# A minibinder against the response regulator MprA

A helical phenylalanine, flanked by leucine and valine side chains, marked the binding site on the response regulator MprA from Rosistilla.

Target sequence: MKLTKPNLLITDDDRAFRETLRSVLDRFDFEMYLAEDGEEALEIISRHQVHLALFDVHMPRLSGLEALTRMRASGLSLPCILMSAALDEAICDAASKLEDVSVIPKPLKIREISSVVTHLLAKRYGWQAESPAVDRPE

Starting 71-residue minibinder: DDIIDRFRALASFFYFDDEEEEEILKKEQKKLFKKAGFSDEEFDEIFDKFEEYIENGEAEEFLEYLKKKLQ

In silico complex, binder last:
């Protein structure tokens, strides 16, 4: 069975950022969960099927990199995107040691985040975005 | 309110480096403003000001303009 409606998780402690990113990605046919910290994100993943998770690196209590590390240690292998306003070599090095992890700097370029999301979903699940110009009137 | 916070997030966390990306953001934000009761003309005016202020590096000045406009 092919994946037709991916379930995404967006984790960031800034409510306006979470909701804005959701609205930008809403042009794809995704189901989206929102979390405000890494512990809530892990709880959502434990209770729901999540196909792709987006994490801000810099969150209180449990950073995105720490949450991702815990996910991998527990055997969860879903693709992840780390987002960072303070991207450095240490974060990139840590992420490069993990499978199916991409790192994107903030501020986000809409084309870049969309491309990375669709690429990871295609790579892992064979999912393809529908062409909105063909199937949807204005 | 949610409108002011949304523009703060756009100015702080999203990048406007070409017209295509800006149009994607504008289209999605216009849908949200319409649901909140704004006309297309009201949204276009606000977004044009947003672009102008951001181009000049004046994000905080835009937020002050927006607060006054929404009073």
């Amino acid at each position: 069975m092919k994946l037709t409606k991916p379930n995404l998780l967006i984790t960031d402690d800034d409510r306006a950022f979470r909701e804005t990113l959701r609205s930008v990605l809403d042009r794809f046919d995704f189901e989206m969960y929102l979390a405000e910290d890494g512990e809530e994100a892990l709880e959502i993943i434990s209770r729901h099927q999540v196909h792709l998770a987006l994490f801000d690196v810099h969150m209180p209590r449990l950073s995105g990199l720490e949450a991702l590390t815990r996910m991998r240690a527990s055997g969860l292998s879903l693709p992840c995107i780390l987002m960072s306003a303070a991207l450095d070599e240490a974060i990139c090095d840590a992420a490069s040691k993990l499978e199916d992890v991409s790192v994107i700097p903030k501020p986000l370029k809409i084309r870049e985040i969309s491309s990375v999301v669709t690429h990871l979903l295609a790579k892992r699940y064979g999912w393809q975005a529908e062409s909105p110009a063909v199937d949807r009137p204005e | 309110d949610d409108i002011i916070d949304r523009f703060r997030a756009l100015a702080s966390f999203f990048y406007f480096d070409d017209e295509e990306e800006e149009e994607i953001l504008k289209k999605e934000q216009k849908k949200l403003f319409k649901k909140a009761g704004f006309s297309d003309e009201e949204f276009d005016e606000i977004f044009d000001k947003f672009e102008e202020y951001i181009e000049n590096g004046e994000a905080e000045e835009f937020l002050e303009y927006l607060k006054k406009k929404l009073q």

That residue, the target's Phe17, lay between its Thr20–Arg27 helical face and its Lys106–Arg111 segment. All structures and binding outcomes here came from computer models of the complex, not from experiments. Each round was compared with the parent sequence, the best design up to that point. Mutations always refer to the binder.

## Round 1: aspartate 2 to arginine, leucine 25 to valine

This pair was predicted to impair binding. In the parent, Asp2 in helix 1 formed a salt bridge with the target's Arg15, and Leu25 in helix 2 rested on the target's Ile110. The variant could not be placed reliably. Charge repulsion or valine's shorter reach could have been responsible.

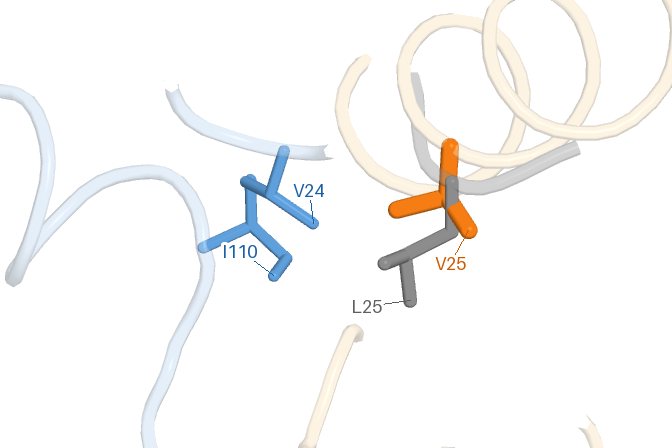
Leucine 25 to valine near the target's Val24 and Ile110, with the old side chain gray, the new one orange and target residues blue. Dashes in these pictures mark polar contacts in a single prediction; a bond that most other predictions lack is treated as absent in the text.

## Round 2: aspartate 2 to glutamate, isoleucine 24 to lysine

Predicted affinity held about level, and the parent stayed. Glu2 lost the salt bridge to the target's Arg15. Lys24 in helix 2 traded packing against the target's Arg27 and Ile110 for a hydrogen bond to its Ser23 backbone. The binder's loop gained contacts with Ile110 while its Arg6 left the target's Glu19, so gains and losses may have cancelled.

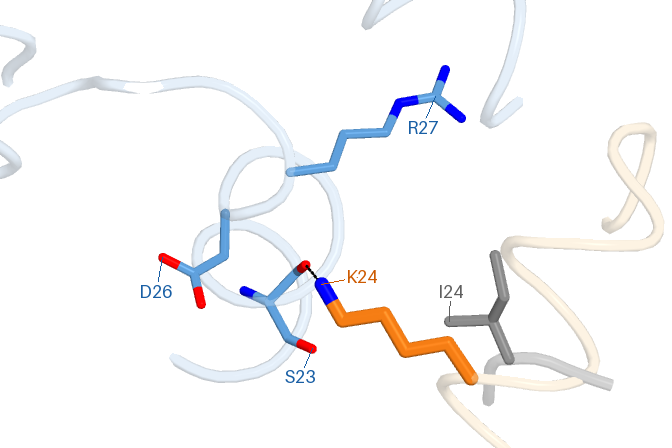
Isoleucine 24 to lysine beside the target's Ser23, Asp26 and Arg27, with the old binder laid onto the new pose.

## Round 3: aspartate 18 to lysine, leucine 25 to phenylalanine

The variant came out behind in the prediction. Asp18, in the loop between helices 1 and 2, had paired with the target's Arg111, and lysine reversed that charge. Phenylalanine added bulk where Leu25 had met the target's Ile110. With no dependable model of the complex, the two effects could not be separated.

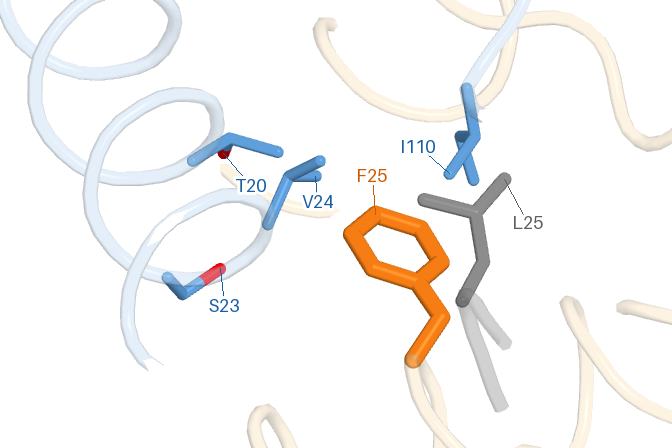
Leucine 25 to phenylalanine with the target's Thr20, Ser23, Val24 and Ile110.

## Round 4: isoleucine 24 to methionine, leucine 25 to phenylalanine

By the model, this design was less likely to bind. Both original side chains had leaned on the target's Ile110, and the replacements left the binding mode uncertain. They were still hydrophobic, which suggested that shape mattered here too.

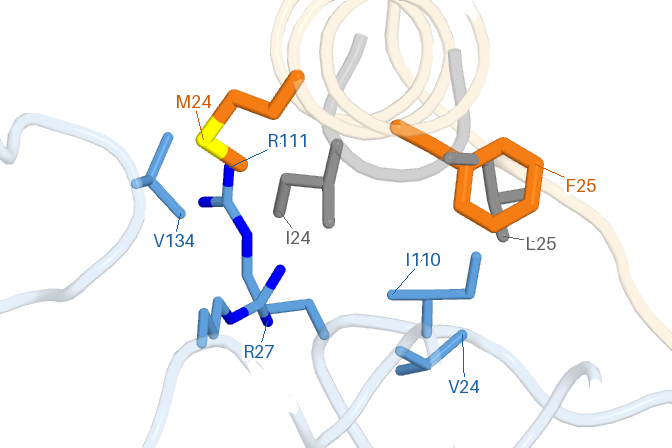
Isoleucine 24 to methionine and leucine 25 to phenylalanine near the target's Val24, Arg27 and Ile110.

## Round 5: leucine 10 to phenylalanine, glutamate 28 to aspartate

Predicted affinity fell. Leu10 in helix 1 had sat against the target's Thr20, and Glu28 in helix 2 against its Ser23. No trustworthy arrangement emerged for the variant. The ring may have crowded the target helix, or the shorter acid may have fallen short of it.

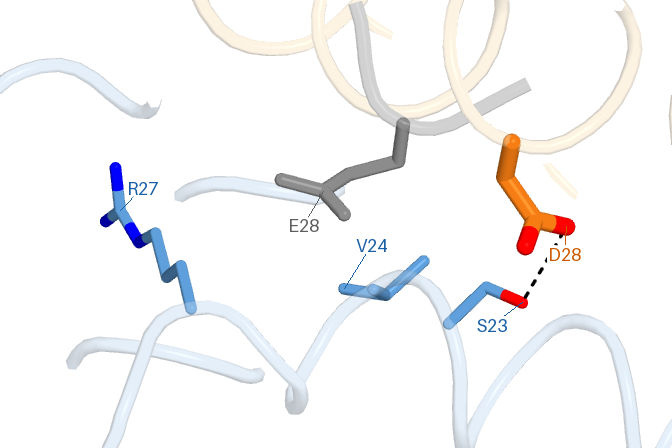
Glutamate 28 to aspartate near the target's Ser23, Val24 and Arg27.

## Round 6: serine 12 to glutamine, glutamate 21 to valine

These mutations were predicted to boost binding, and both entered the parent sequence. Ser12 in helix 1 had only grazed the target's Pro107. Gln12 lay against the target's Phe17, hydrogen-bonded to its Lys106 and paired backbone to backbone with its Leu108. In helix 2, Glu21 had contacted the target's Lys109, Ile110 and Arg111, whereas Val21 nestled against its Val24, Arg27 and Ile110.

The binder also shifted. Its Phe13 gave up the Leu108 backbone bond and reached the target's Thr20, Leu21 and Val24, while its Arg6 lost Glu19. Fuller coverage of the hydrophobic patch plausibly explained the gain, though neither mutation was tested alone.

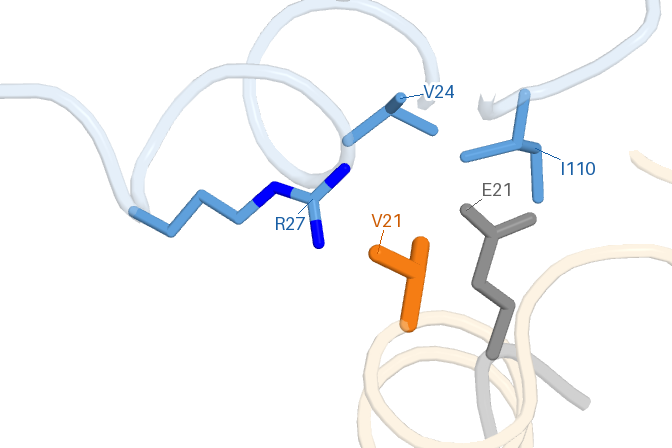
Glutamate 21 to valine against the target's Val24, Arg27 and Ile110, with the old binder laid onto the new pose.

## Round 7: phenylalanine 13 to leucine, leucine 25 to tryptophan

The change was predicted to diminish binding. Phe13 in helix 1 had spanned the target's Phe17, Thr20, Leu21, Val24 and Leu108. Leu13 lay against only Phe17 and Lys106, with a backbone bond to Leu108, and the binder's Phe14 moved onto the vacated surface. Trp25 scarcely reached the target's Thr20, which Leu25 had covered. The rearranged packing was apparently a poorer substitute.

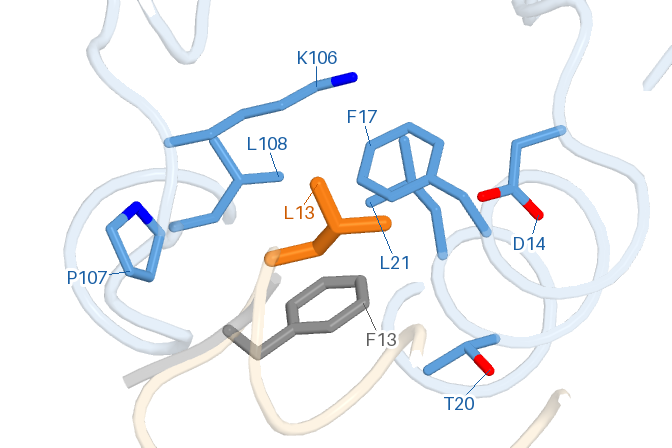
Phenylalanine 13 to leucine near the target's Phe17, Thr20, Leu21, Lys106 and Leu108.

## Round 8: alanine 9 to glutamate, aspartate 17 to leucine

Predicted affinity dropped sharply, and no convincing complex was found. Ala9 in helix 1 had fitted against the target's Ala16 and Phe17, an unpromising spot for a larger, charged group. Asp17, in the loop, had hydrogen-bonded to the backbone of the target's Ile110 and Arg111, which a leucine side chain cannot do.

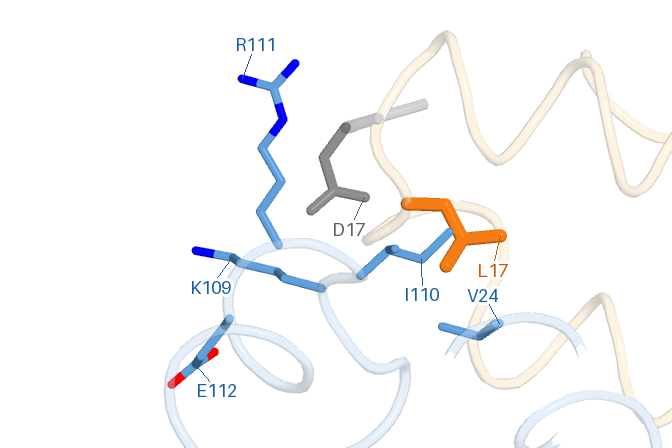
Aspartate 17 to leucine near the target's Lys109, Ile110 and Arg111, with the variant laid onto the earlier pose.

## Round 9: aspartate 17 to asparagine

This single mutation was predicted to impair binding severely. The model could no longer settle on a pose. Asparagine nearly matches aspartate in size but swaps one oxygen for an NH2 group and has no charge. The target's backbone NH groups at Ile110 and Arg111 therefore seemed to need a carboxylate.

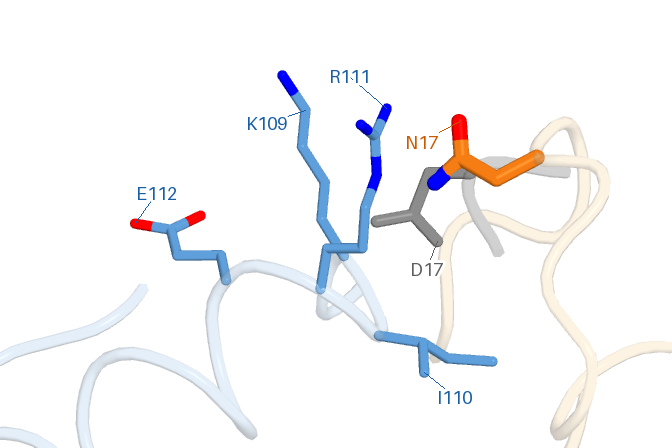
Aspartate 17 to asparagine beside the target's Lys109, Ile110, Arg111 and Glu112.

## Round 10: phenylalanine 14 to leucine

The prediction was essentially unchanged, and the mutation was not kept. Like Phe14, Leu14 in the loop touched the target's Pro107 and Lys109 and made a backbone bond to its Leu108, losing only the packing against Leu108. The aromatic ring appeared dispensable here.

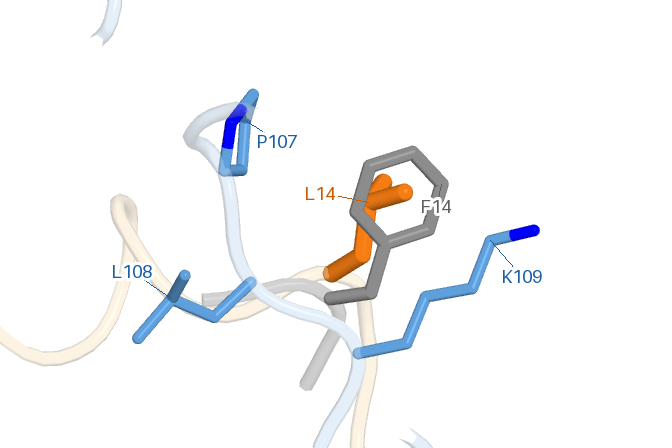
Phenylalanine 14 to leucine beside the target's Pro107, Leu108 and Lys109.

## Round 11: aspartate 17 to serine

Serine left the design much less likely to bind, by the model. Aspartate's bonds to the target's Ile110 and Arg111 gave way to an unresolved interface. A short, neutral hydroxyl apparently could not replace the carboxylate either.

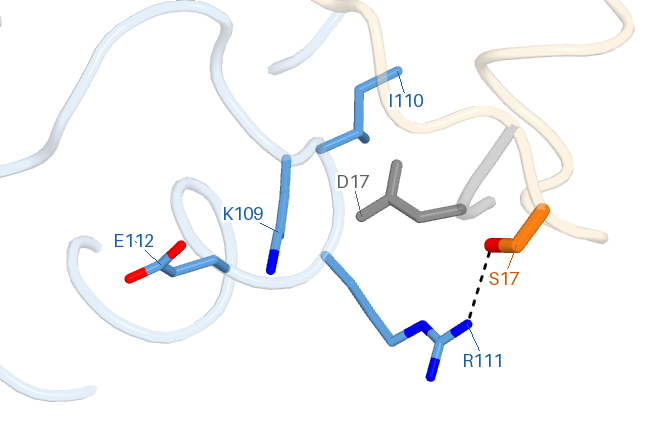
Aspartate 17 to serine near the target's Lys109, Ile110, Arg111 and Glu112.

## Round 12: tyrosine 15 to proline

Predicted affinity rose substantially, and proline joined the parent sequence. Tyr15, in the loop, had only brushed the target's Ile110, and Pro15 made no lasting contact. The binder's Glu20 gained a salt bridge to the target's Arg27, while its Gln12 lost the Lys106 hydrogen bond and its Asp17 stopped packing against Ile110. These contacts hardly explained so large a gain. Proline restricts the backbone and may have held the loop in a shape that presented Asp17 well.

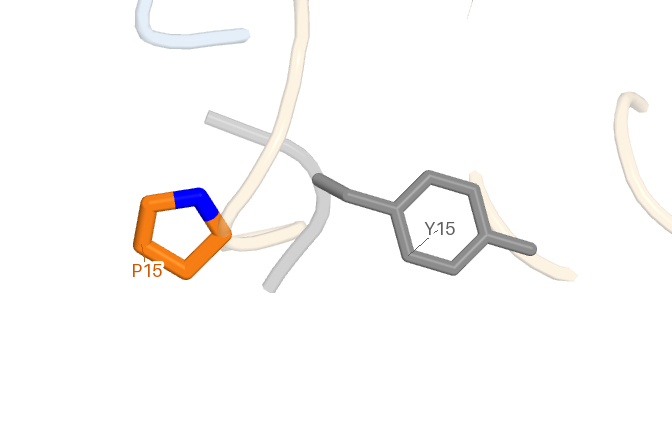
Tyrosine 15 to proline, with no target residue close enough to be drawn.

## Round 13: phenylalanine 14 to isoleucine, aspartate 17 to glutamate

The pair came out far behind in the prediction. Phe14 had by now only skimmed the target's Pro107, whereas Ile14 lay against its Pro107 and Lys109 and bonded to its Leu108 backbone. Glu17 touched the target's Lys109 and Arg111 but lost aspartate's hydrogen bonds. The charge was preserved, so the extra carbon may have misplaced it, although isoleucine could have contributed.

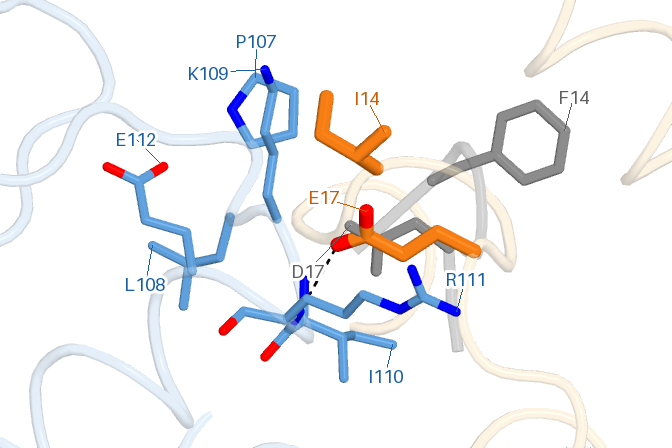
Phenylalanine 14 to isoleucine and aspartate 17 to glutamate along the target's Pro107 to Glu112.

## Round 14: lysine 27 to arginine

Predicted binding stayed about the same, as did the parent. Neither side chain at this helix 2 position made persistent contact with the target, and both were positively charged, so little changed.

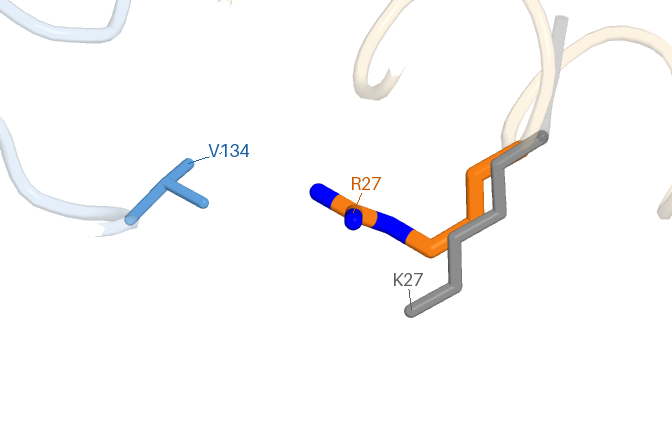
Lysine 27 to arginine with the target's Val134.

## Round 15: arginine 6 to glutamine, phenylalanine 14 to glutamine

This combination was predicted to diminish binding greatly. Arg6 in helix 1 had hydrogen-bonded to the target's Thr20, but Gln6 only grazed its Ala16 and Thr20. Gln14 gained packing against the target's Pro107 and a backbone bond to its Leu108, and the binder's Gln12 added hydrogen bonds. Losing the Thr20 bond, or a hydrophobic side chain at position 14, may have outweighed these additions.

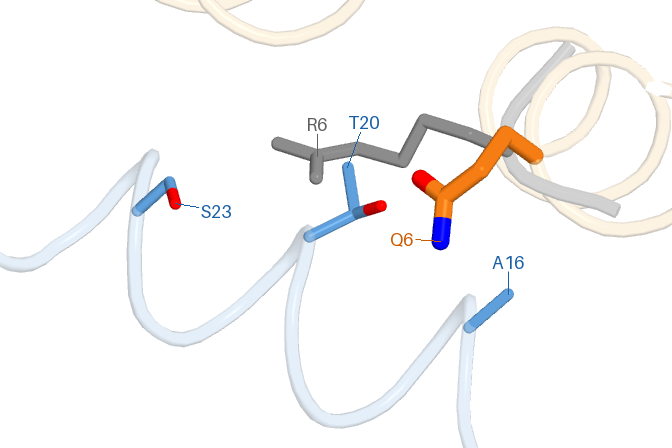
Arginine 6 to glutamine near the target's Ala16, Thr20 and Ser23.

## Round 16: glutamine 12 to tyrosine, phenylalanine 13 to methionine

Predicted affinity fell steeply. Tyr12 kept glutamine's contacts with the target's Phe17 and Leu108 and added Lys106. Met13 retained all of phenylalanine's partners except the target's Ile110. Such similar contacts did not explain the drop, though flexible methionine may have filled the patch less snugly than a ring.

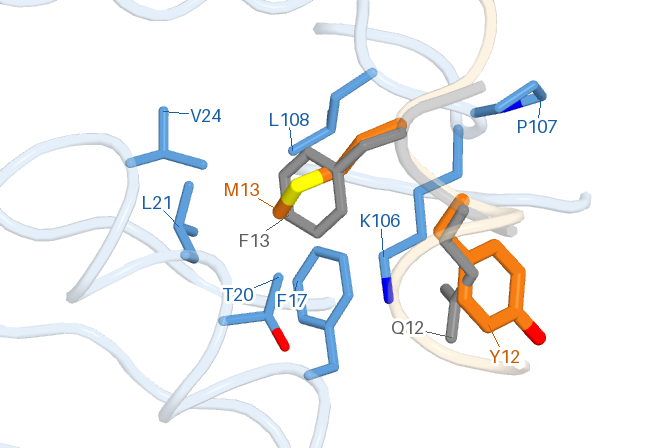
Glutamine 12 to tyrosine and phenylalanine 13 to methionine near the target's Phe17, Leu21, Val24, Lys106 and Leu108.

## Round 17: alanine 9 to serine, phenylalanine 13 to leucine

The model rated this variant far less likely to bind. It gave no credible placement. Serine brought a hydroxyl to where Ala9 had met the target's Ala16 and Phe17, and leucine shrank the binder's central hydrophobic side chain. Either could have loosened the fit around the target's Phe17.

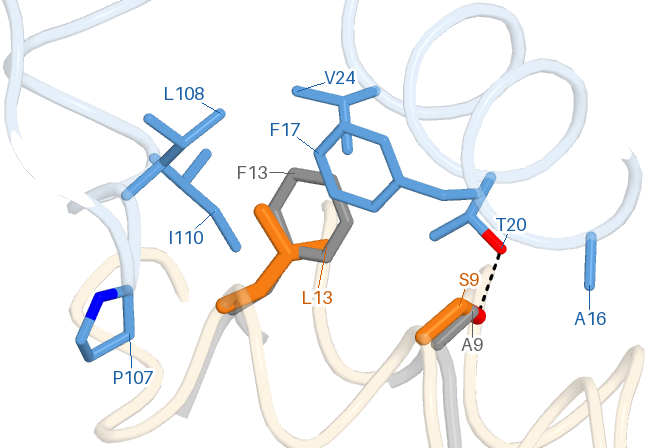
Alanine 9 to serine and phenylalanine 13 to leucine near the target's Ala16, Phe17, Val24 and Leu108.

## Round 18: glutamine 12 to leucine, aspartate 17 to methionine

A large loss of binding was predicted. Gln12 had engaged the target's Phe17 and Leu108, and Asp17 its Ile110 and Arg111, but the variant's position was indeterminate. Given the single mutations at position 17, removing the carboxylate probably sufficed, leaving leucine's effect unknown.

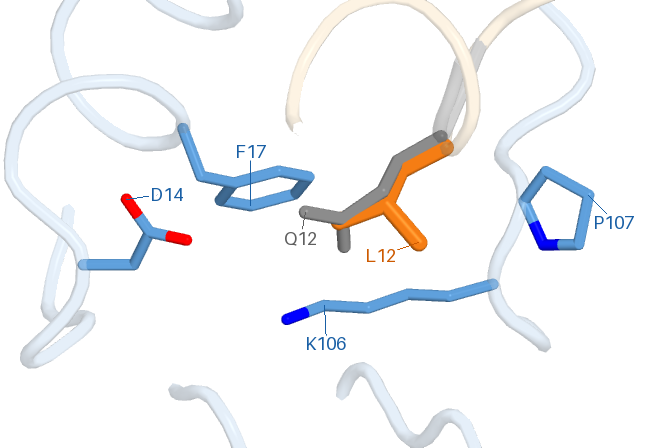
Glutamine 12 to leucine near the target's Asp14, Phe17, Lys106 and Pro107.

## Round 19: isoleucine 24 to lysine, leucine 66 to valine

These mutations were predicted to improve binding, and both were kept. Ile24 had made only glancing contact with the target's Ser23. Lys24 lay along Ser23 and formed a salt bridge with the target's Asp26. Position 66, in helix 4, had no stable target contact before or after. The binder's Asp17 regained packing against the target's Ile110, while its Asp2 lost Arg15.

The new salt bridge was the likeliest cause, though it was not isolated. Lys24 had not formed it in round 2, before the binder shifted, which may explain the level outcome there.

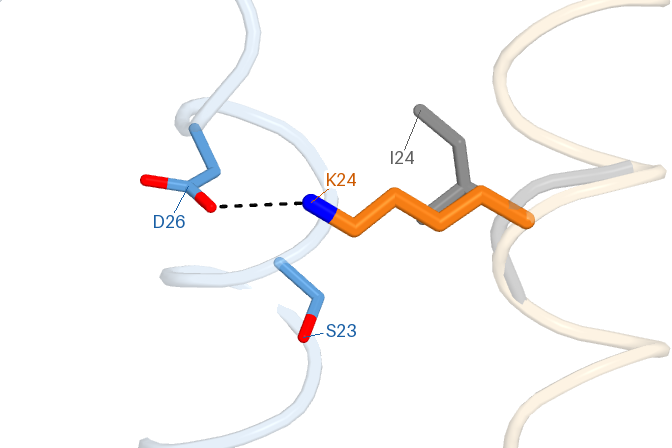
Isoleucine 24 to lysine beside the target's Ser23 and Asp26.

## The resulting design

Best sequence overall: DDIIDRFRALAQFFPFDDEEVEEKLKKEQKKLFKKAGFSDEEFDEIFDKFEEYIENGEAEEFLEYVKKKLQ

It carried Gln12, Pro15, Val21, Lys24 and Val66. It came out far ahead of the starting design in the prediction, with a confidently modelled interface.

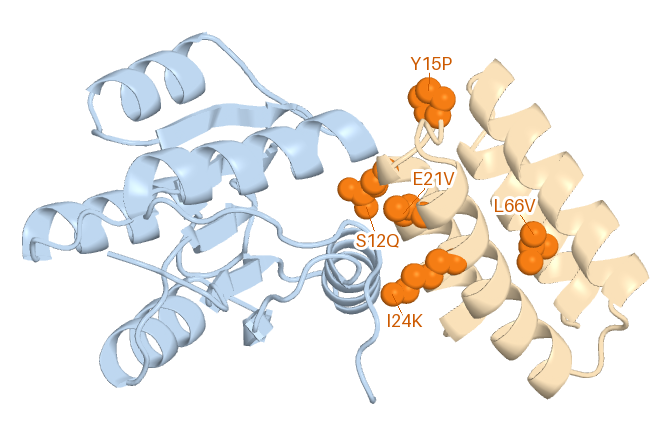
The whole final complex, with the target pale blue, the binder pale orange and side chains that differ from the start as orange spheres.

## What the predictions favored against MprA

The clearest preference was for aspartate at binder position 17, bonded to the backbone of the target's Ile110 and Arg111. Asparagine and serine each caused large predicted losses alone, as did glutamate, leucine and methionine in paired mutations. Proline at position 15 helped, apparently indirectly.

The hydrophobic center favored the binder's Phe13 across the target's Phe17, Leu21, Val24 and Leu108. Around it, the binder's small Ala9 sat against Ala16 and Phe17, its Gln12 engaged Lys106 and the Leu108 backbone, and its Val21 and Leu25 covered Val24.

At the rim, the models favored complementary polar groups: the binder's Lys24 with the target's Asp26, Asp18 and Glu20 with Arg27, Arg6 with Thr20, and Glu28 with Ser23. Leucine at binder position 14 and arginine at 27 were tolerated.

Besides replacing Asp17, the predictions argued against a non-aromatic residue at binder position 13, a polar one at 9, and a shorter or aromatic one at 25, although those three cautions rested on paired mutations.